Antibody Fv designs against phosphoribosyl-AMP cyclohydrolase

The surface this antibody Fv covers is a helix and the strand beside it, on phosphoribosyl-AMP cyclohydrolase from Actinomycetota. Every structure here is modelled, and each effect on binding is a computational judgment of the modelled interface, with nothing measured.

Target sequence: MPAIVQEHGTGQVLMLAWMDDEALHRTLTTGRATYWSRSRNEYWVKGETSGHAQHVRAVAVDCDGDTVLVTVEQVGAACHTGNHTCFYSPLEVTS

Starting Fv: VH: QVQLVQSGGGVVQPGRSLKLSCLASGYTSNLRVLNWVKQRPGRGLEWIGRILWVINIIHYNQDFKDRFTISRDKSKNTLYLQMNSLRPEDTAVYYCAREVLLYFDDWGQGTLVTVSS VL: DIQMTQSPSTLSASVGDRVTITCKASENIRSWLSWYQQKPGKAPKLLIYGASTLQTGVPSRFSGSGSGTDFTLTISSLQPDDFATYYCGQNYGTPGTFGQGTKVEVK

Structure prediction before any mutation:
């Protein structure tokens, strides 16, 4: 299922990732955000290599139960490009 | 003081149902993952399933999924195991256990279920 | 499923003996291995987590080692309180699984 990752305190959406049942289980029991990499067919703990860890403060599911919201304390940059969030390229909307 | 207090066991005939309870006394914001574990007499430990408490998501051992249902009542801080179509091989002690860091650090006292004709 | 195989199944020992129990996982579980002690009529008690870290209140004569697939529990000098059954377990994969147990009994 998709995981929306939100920063605790600011409410800022940091990134989107994927969790299967096992990733969700590990996230909740360890307090460290753990995701499934569909491209690598492996689990990964956010910030395990970079130090840009995500410490879980809360988890919720959406009304249909097919999406999780993960609220984290973000150490450093959430995006591998070095930006605090992965949503740093706005698209224009007409008003 | 946090502890897991179990109830609901007994002697039942094959084909009947039982519902086991596990009260998480003193457990509030720290309840993350609870598990059910089976131990047949003279046999080892067998994992039944877990609940991700806050979000009410349940993972089952496939061997139990067709007859056993895990649920919770958040207002009562109580975990349940509904056991249906009971068989003699379901005779066992059933434990609830708290999981932290992938380990069972706190266990209930166990509930004996005896299935006999 | 990740299978956990303990050896020996039964071990006869005397007070003061060094006791070694092994646990093998069918797949790499890194260091996510736990050891439990169980006495008759009682619930299991966590001894060691993360393969080698002692749970609070566990005597220092207990130690754990290993990573990947091969793990060892050692009791450096067996005490009367240590006659019990020992289980290894993992929840790294689903379903969670346990070894079949090792009974440590009086020689």
């Amino acid at each position: 299922m998709p995981a929306i990752v939100q920063e605790h305190g600011t409410g800022q959406v940091l990134m989107l990732a994927w969790m299967d049942d096992e990733a969700l289980h590990r996230t909740l029991t360890t307090g460290r955000a753990t995701y499934w990499s569909r491209s690598r067919n492996e689990y990964w703990v956010k910030g395990e290599t970079s130090g840009h860890a995500q410490h879980v403060r809360a988890v919720a599911v959406d009304c249909d139960g097919d999406t999780v919201l993960v609220t984290v304390e973000q150490v450093g940059a959430a995006c591998h490009t070095g930006n605090h969030t992965c949503f740093y390229s706005p698209l224009e909307v007409t008003s | 003081q946090v502890q897991l207090v179990q109830s609901g066991g007994g002697v039942v005939q094959p084909g009947r149902s039982l519902k086991l309870s596990c009260l998480a006394s003193g457990y509030t914001s720290n309840l993350r993952v609870l598990n059910w574990v089976k131990q047949r007499p003279g046999r080892g430990l067998e994992w039944i399933g877990r609940i991700l408490w806050v979000i009410n998501i349940i993972h089952y051992n496939q061997d139990f999924k067709d007859r056993f249902t895990i649920s919770r009542d958040k207002s009562k801080n109580t975990l349940y195991l509904q056991m249906n179509s009971l068989r003699p091989e379901d005779t066992a002690v059933y434990y609830c256990a708290r999981e932290v860091l992938l380990y069972f650090d706190d266990w209930g006292q166990g509930t004996l279920v005896t299935v006999s004709s | 499923d990740i299978q956990m195989t303990q050896s020996p199944s039964t071990l006869s020992a005397s007070v003061g003996d060094r006791v070694t129990i092994t646990c093998k996982a069918s797949e790499n579980i890194r260091s996510w291995l736990s050891w439990y002690q169980q006495k008759p009529g009682k619930a299991p008690k966590l001894l060691i987590y993360g393969a080698s870290t002692l749970q609070t209140g566990v005597p220092s004569r207990f130690s754990g080692s290993g990573s990947g697939t091969d793990f060892t529990l050692t009791i450096s000098s067996l005490q009367p309180d240590d006659f019990a059954t020992y289980y290894c377990g993992q929840n790294y994969g689903t379903p969670g699984t346990f070894g079949q147990g090792t009974k440590v009994e009086v020689k």

Numbering runs sequentially along each chain, without an antibody numbering scheme. Binder residues are marked heavy or light, and all others belong to the target. The target helix presents charged D21, E22 and R26, polar H25, T29 and T30, and hydrophobic L24 and L28, while the strand runs from V56 to V61. Each design is built from the best one so far, the incumbent, and compared with it.

Heavy L102→T, in CDR-H3, is predicted to weaken binding. The leucine rests against target T29 and hydrogen bonds to it through the backbone, whereas the threonine variant cannot be placed on the target with confidence. Threonine is shorter, more polar and branched close to the backbone, so it may cover T29 less well or disturb the loop. The starting Fv remains the incumbent.

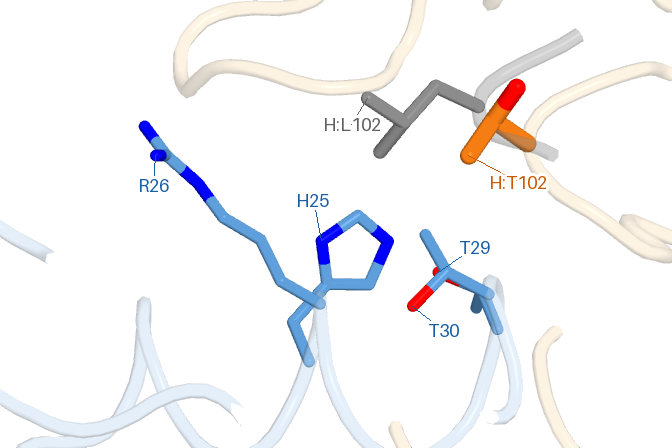
Heavy L102→T beside target H25, R26, T29 and T30, with the old side chain gray, the new one orange and the target's residues blue. Throughout, dashed lines are the polar contacts of just the one model drawn; only those that persist from model to model count as bonds in the text.

With heavy L101→R, predicted affinity is higher. Both residues hydrogen bond to target T29 through the backbone, including a main-chain to main-chain bond that does not call for a particular side chain. Arginine gives up the leucine's contact with target T30 and finds no new partner, so the contacts do not explain the gain. This design becomes the incumbent.

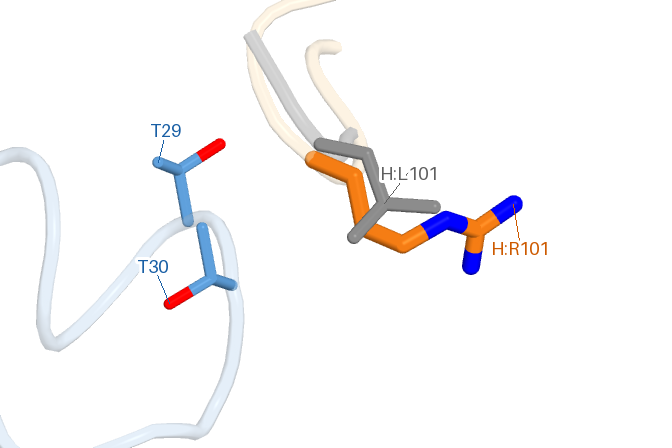
Heavy L101→R with target T29 and T30.

Combining heavy L31→V and R50→D with light Y92→Q and G93→Y is computed to be strongly unfavorable, and the swaps are dropped. In the incumbent, heavy L31 touches target L28, heavy R50 lies against target H25 and hydrogen bonds to it, light Y92 meets target R26 with packing and a backbone hydrogen bond, and light G93 grazes target E22. The variant has no reliable binding mode. Aspartate may be too short to reach H25, and tyrosine may crowd the glycine's space, but no one swap can be blamed.

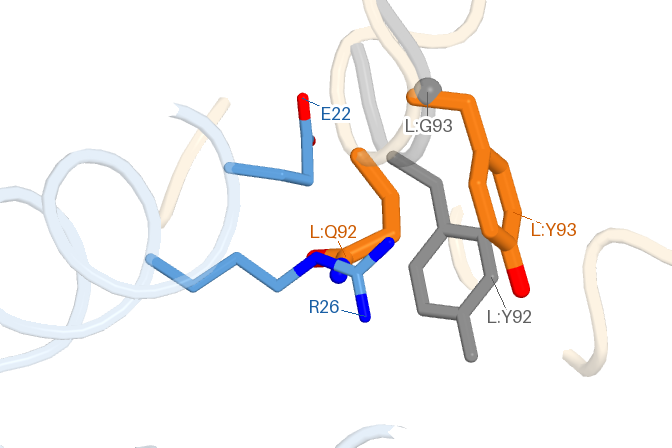
Light Y92→Q and G93→Y near target E22 and R26, overlaid on the incumbent's pose.

Heavy R50→N, L52→I and E99→D together are expected to reduce affinity sharply. All the original residues meet target H25: heavy R50 and E99 hydrogen bond to it, heavy E99 also bonds to target T29, and heavy L52 nestles among target L24, H25 and L28. The model cannot settle on a placement for the variant. Shortening both polar side chains while reshaping the leucine plausibly undoes the fit around H25, and the incumbent stays.

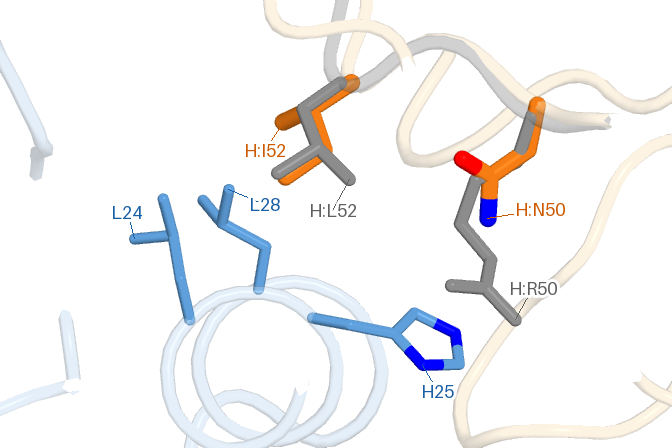
Heavy L52→I and R50→N with target L24, H25 and L28, overlaid on the incumbent's pose.

For heavy R50→L, V54→Y, R101→H and L102→Y, predicted affinity is much lower. Leucine cannot make the side-chain hydrogen bond that heavy R50 offers target H25. Rings also replace heavy V54, which only brushes target V59, and heavy R101 and L102, whose backbones hold target T29. Lost bonding and added bulk could both matter, though the modelled complex is too uncertain to tell. None of these swaps is kept.

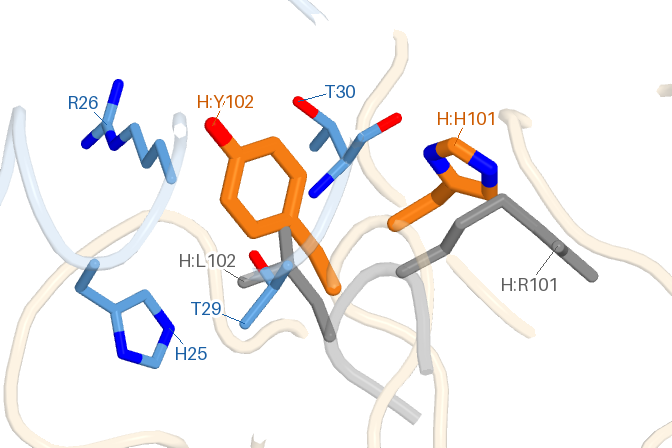
Heavy L102→Y and R101→H beside target H25, R26, T29 and T30.

A design with heavy V100→Y and L102→H plus light W32→F and T94→N is predicted to weaken binding greatly. Heavy V100 and light W32 have only glancing contact with target T29 and T30, respectively. Heavy L102 sits more firmly on T29, and light T94 hydrogen bonds to target E22 through both side chain and backbone. No dependable pose emerges after the swaps. Disturbing both ends of the helix at once may be the cause, and the incumbent is unchanged.

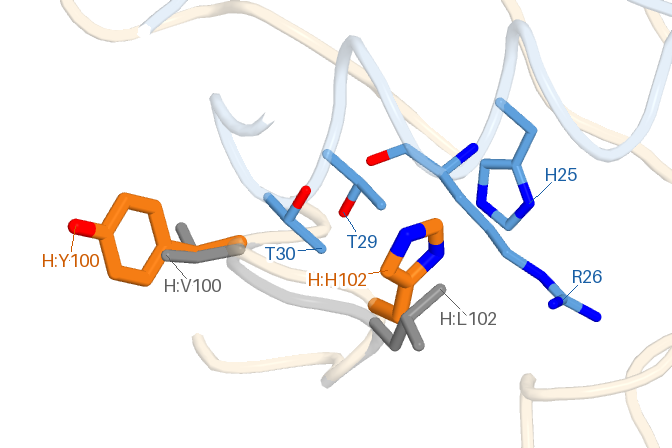
Heavy L102→H and V100→Y with target H25, R26, T29 and T30, overlaid on the incumbent's pose.

On its own, light T94→L is computed to be highly unfavorable. The threonine's hydroxyl and backbone both bond to target E22, while the leucine variant has no trustworthy placement. Leucine removes the hydroxyl and puts a larger, greasy group beside a carboxylate. A small hydrogen-bond donor seems to suit this spot, so threonine is retained.

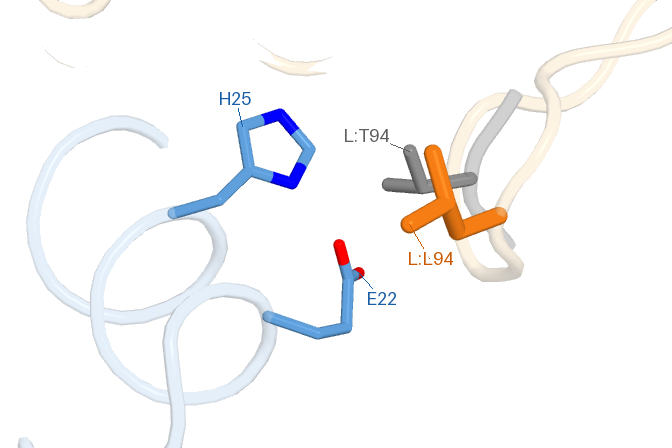
Light T94→L next to target E22 and H25.

Predicted affinity falls steeply with heavy V33→N. The valine, in CDR-H1, lies against target L28 and T29, and with asparagine the model loses confidence in the complex. The likely reason is that a polar amide is a poor match for the nonpolar carbons of those side chains and is costly to bury without a partner. Valine stays.

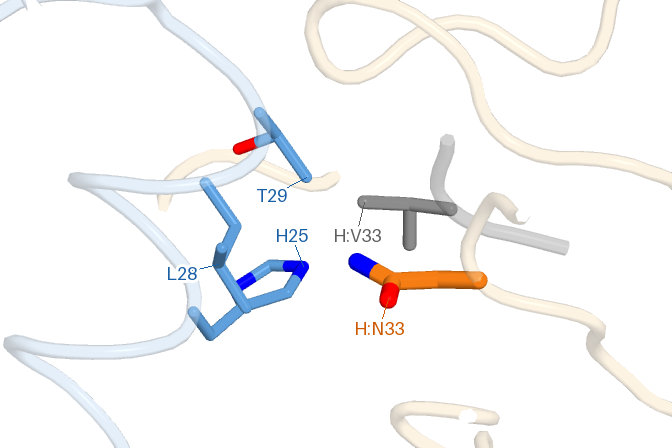
Heavy V33→N with target H25, L28 and T29.

Swapping heavy L31→R, I55→Y and R101→H along with light R30→Y is expected to reduce affinity by a wide margin. Heavy L31 contacts target L28, and heavy I55 fits between helix and strand, against target L24, L28, V59, A60 and V61. Heavy R101 bonds to target T29 through its backbone, and light R30 forms a salt bridge with target E48. The variant's position is unresolved. Charge and bulk on the hydrophobic patch could be responsible, as could the lost ion pair, and the design is set aside.

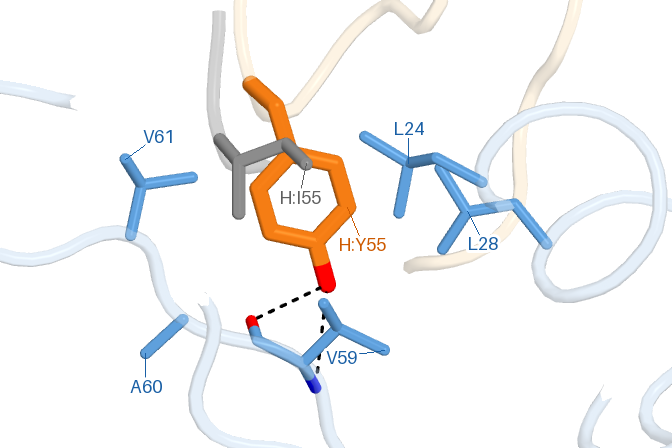
Heavy I55→Y among target L24, L28, V59, A60 and V61.

Heavy I57→K and I58→P with light G93→D are predicted to strengthen binding. Heavy I57 only skims target L24 and V61, whereas the lysine leans on L24 and forms a salt bridge with target D21. Light G93 has only faint contact with target E22, and the aspartate pairs with target R26, although it also brings its negative charge close to E22. Heavy position 58 has no lasting target contact as either residue. The new salt bridges are a plausible source of the gain, but the swaps are not tested separately. All are carried into the new incumbent.

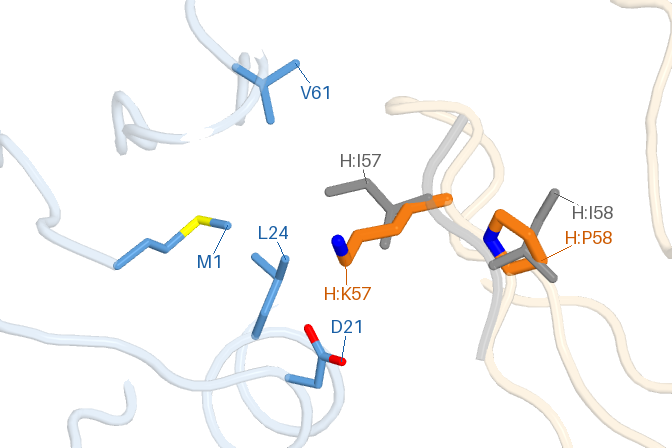
Heavy I57→K and I58→P with target M1, D21, L24 and V61.

The combination of heavy V33→L, heavy L52→R and light Y92→R is computed to be very unfavorable. Heavy V33 touches target T29, heavy L52 covers target L24, H25 and L28, and light Y92 lies along target R26. The variant yields no credible complex. One arginine would put charge on a largely hydrophobic surface and the other would face a like charge, while leucine may overfill the valine's space. The incumbent holds.

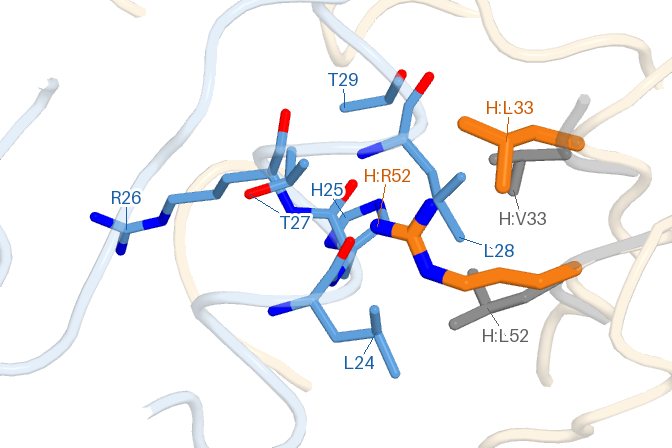
Heavy L52→R and V33→L along target L24 through T29, overlaid on the incumbent's pose.

Heavy I55→F, E99→D and L102→W give a far lower predicted affinity and are discarded. In this incumbent, heavy I55 contacts target L24 and V59, heavy E99 bridges target H25 and T29, and heavy L102 rests on T29. The model finds no convincing arrangement for the variant. The aromatic residues keep hydrophobic character but may be too bulky, an effect that cannot be separated from shortening the acid.

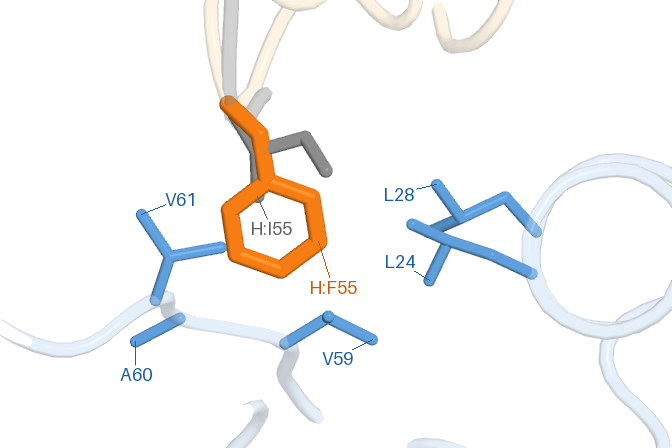
Heavy I55→F with target L24, L28, V59, A60 and V61, overlaid on the incumbent's pose.

Together, heavy R32→K, L52→R, R101→N and L102→E are predicted to weaken binding severely. Heavy R32 is marginal, just reaching target L28, G31 and V56. Heavy L52 and L102, however, pack against the helix, and heavy R101 and L102 make backbone bonds to target T29. How the variant would sit is uncertain. Turning both packing leucines into charged residues is a reasonable suspect, and nothing is carried forward.

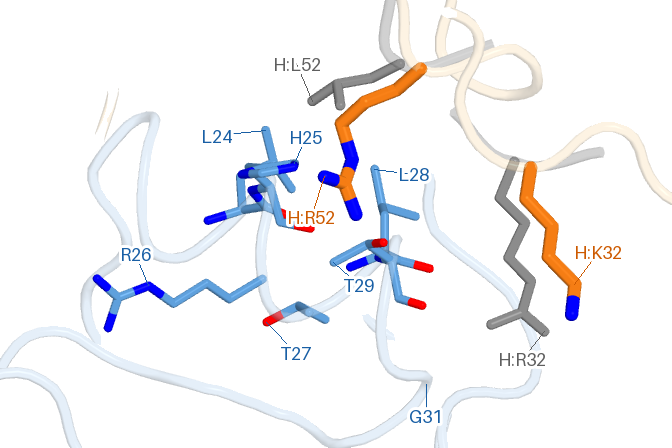
Heavy L52→R and R32→K near target L24 through T29 and G31, overlaid on the incumbent's pose.

With heavy K57→H, E99→R and V100→E and light D93→E, predicted affinity is much lower. Histidine is shorter than lysine and mostly neutral, making it a poorer partner for target D21. Arginine reverses the charge of heavy E99, which bonds to target H25 and T29, and glutamate adds charge where heavy V100 brushes T29. The longer acid at light 93 would lie near both target R26 and E22. These are inferences from the old contacts, since the variant has no well-defined pose. The incumbent is kept.

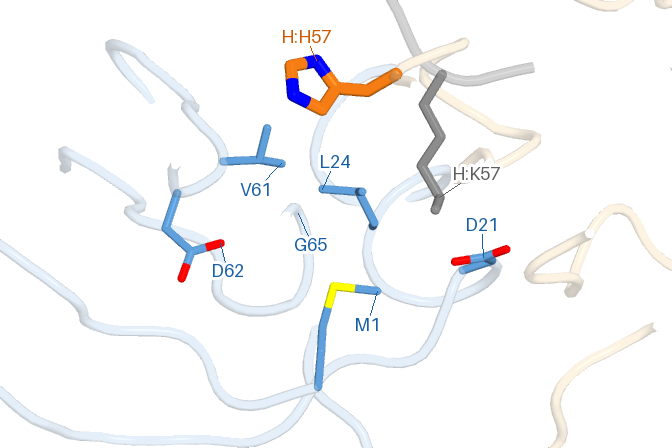
Heavy K57→H with target M1, D21, L24, V61, D62 and G65.

Heavy Y103→A paired with light N91→S is expected to enhance affinity. Heavy position 103 makes no consistent target contact before or after, and light position 91 stays at the fringe of target E22 and H25. Elsewhere, light W32 comes to rest against target T30, and heavy K57 loses its packing with target L24. Smaller side chains may let the loops settle differently, but direct contacts do not account for the result. Both swaps join the incumbent.

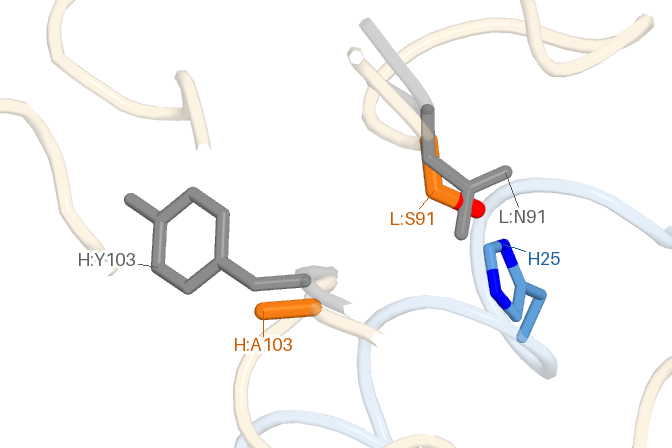
Light N91→S and heavy Y103→A with target H25.

Heavy N30→D, R101→L and D105→E with light R30→K are computed to be favorable, making this the incumbent. The restored leucine keeps the backbone bonds to target T29 and regains contact with target T30. Heavy position 30 loses a faint contact with target R57, heavy position 105 stays clear of the target, and the lysine at light 30 gives up the salt bridge to target E48. Nearby, heavy L31 gains target A58, while heavy I55 leaves target L24, and heavy L102 and light W32 leave T30. This mixed exchange points to no single cause. Because arginine beat leucine at heavy 101 when tested alone, the reversal cannot be assumed to help.

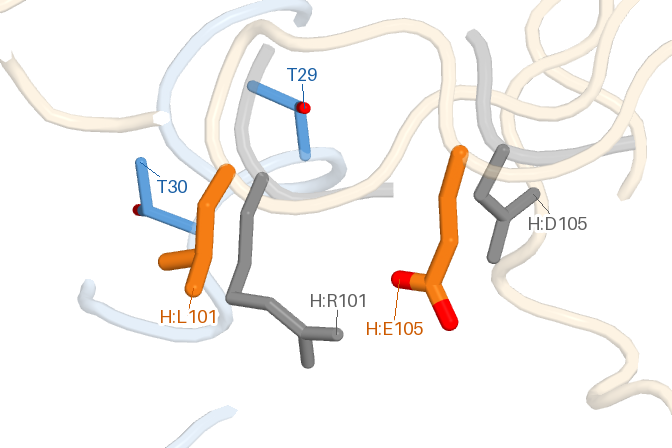
Heavy R101→L and D105→E with target T29 and T30.

Light Y92→F leaves predicted affinity essentially unchanged. Phenylalanine keeps both the packing against target R26 and the backbone hydrogen bond to it, which suggests that the tyrosine hydroxyl adds little. Heavy L102 picks up target T30 as heavy L31 loses target V56. With no clear gain, the incumbent keeps its tyrosine.

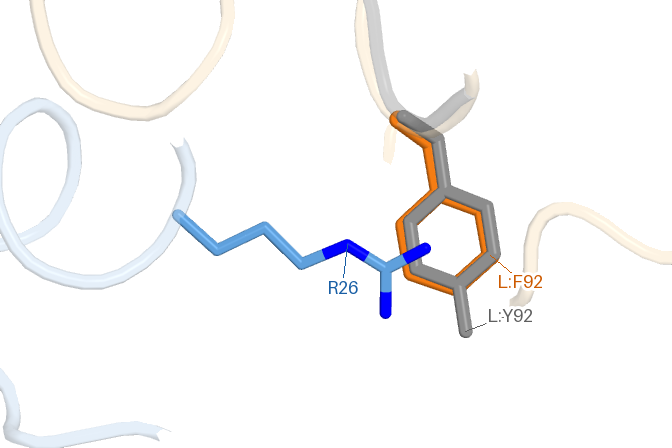
Light Y92→F against target R26.

Heavy E99→D with light Y92→I is predicted to weaken binding. Aspartate still hydrogen bonds to target H25 and T29 but no longer packs against T29. Isoleucine preserves the backbone bond and contact with target R26, and heavy V33 gains contact with H25. The shorter acid may fill its space less well, or isoleucine may cover the arginine less well than a flat ring does. The pair cannot be disentangled, and neither swap is kept.

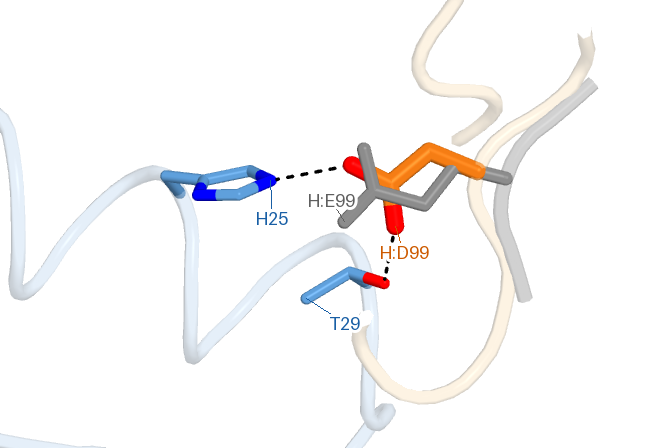
Heavy E99→D with target H25 and T29.

The best design overall carries heavy N30→D, I57→K, I58→P, Y103→A and D105→E, and light R30→K, N91→S and G93→D, with heavy 101 back at leucine. Its interface is modelled with confidence, and its predicted affinity is far higher than that of the starting Fv.

Final Fv: VH: QVQLVQSGGGVVQPGRSLKLSCLASGYTSDLRVLNWVKQRPGRGLEWIGRILWVINKPHYNQDFKDRFTISRDKSKNTLYLQMNSLRPEDTAVYYCAREVLLAFEDWGQGTLVTVSS VL: DIQMTQSPSTLSASVGDRVTITCKASENIKSWLSWYQQKPGKAPKLLIYGASTLQTGVPSRFSGSGSGTDFTLTISSLQPDDFATYYCGQSYDTPGTFGQGTKVEVK

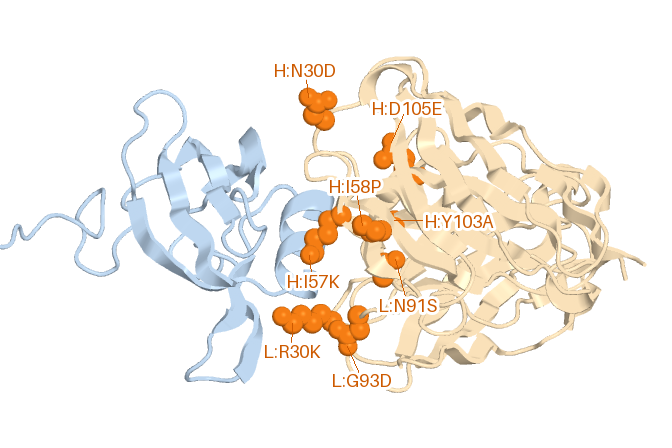
The whole final complex, with the target pale blue, the binder pale orange and the side chains that differ from the start as orange spheres.

The predictions favor a binder that grips the target helix with hydrogen bonds and covers the adjoining hydrophobic patch with aliphatic side chains. Target H25 and T29 are central, held by the long polar side chains of heavy R50 and E99 and the backbone of heavy 101 and 102. Heavy 101 accommodates leucine or arginine, while heavy 102 does best as leucine among the residues tried. Heavy L31, V33, L52, V54 and I55 cover target L24, L28 and the strand. At the start of the helix, the favored arrangement puts heavy K57 and H59 by target D21, the hydroxyl of light T94 on target E22, and light D93 and an aromatic ring at light 92 on target R26. Small residues at heavy 103 and light 91 are favored as a pair, and the salt bridge to target E48 appears dispensable.

The clearest things to avoid, each computed from a single swap, are polar asparagine at heavy 33, hydrophobic leucine at light 94 and the shorter threonine at heavy 102. Combined swaps also argue, less specifically, against charge or large rings on the hydrophobic patch and against shortening or reversing the charged residues around target H25.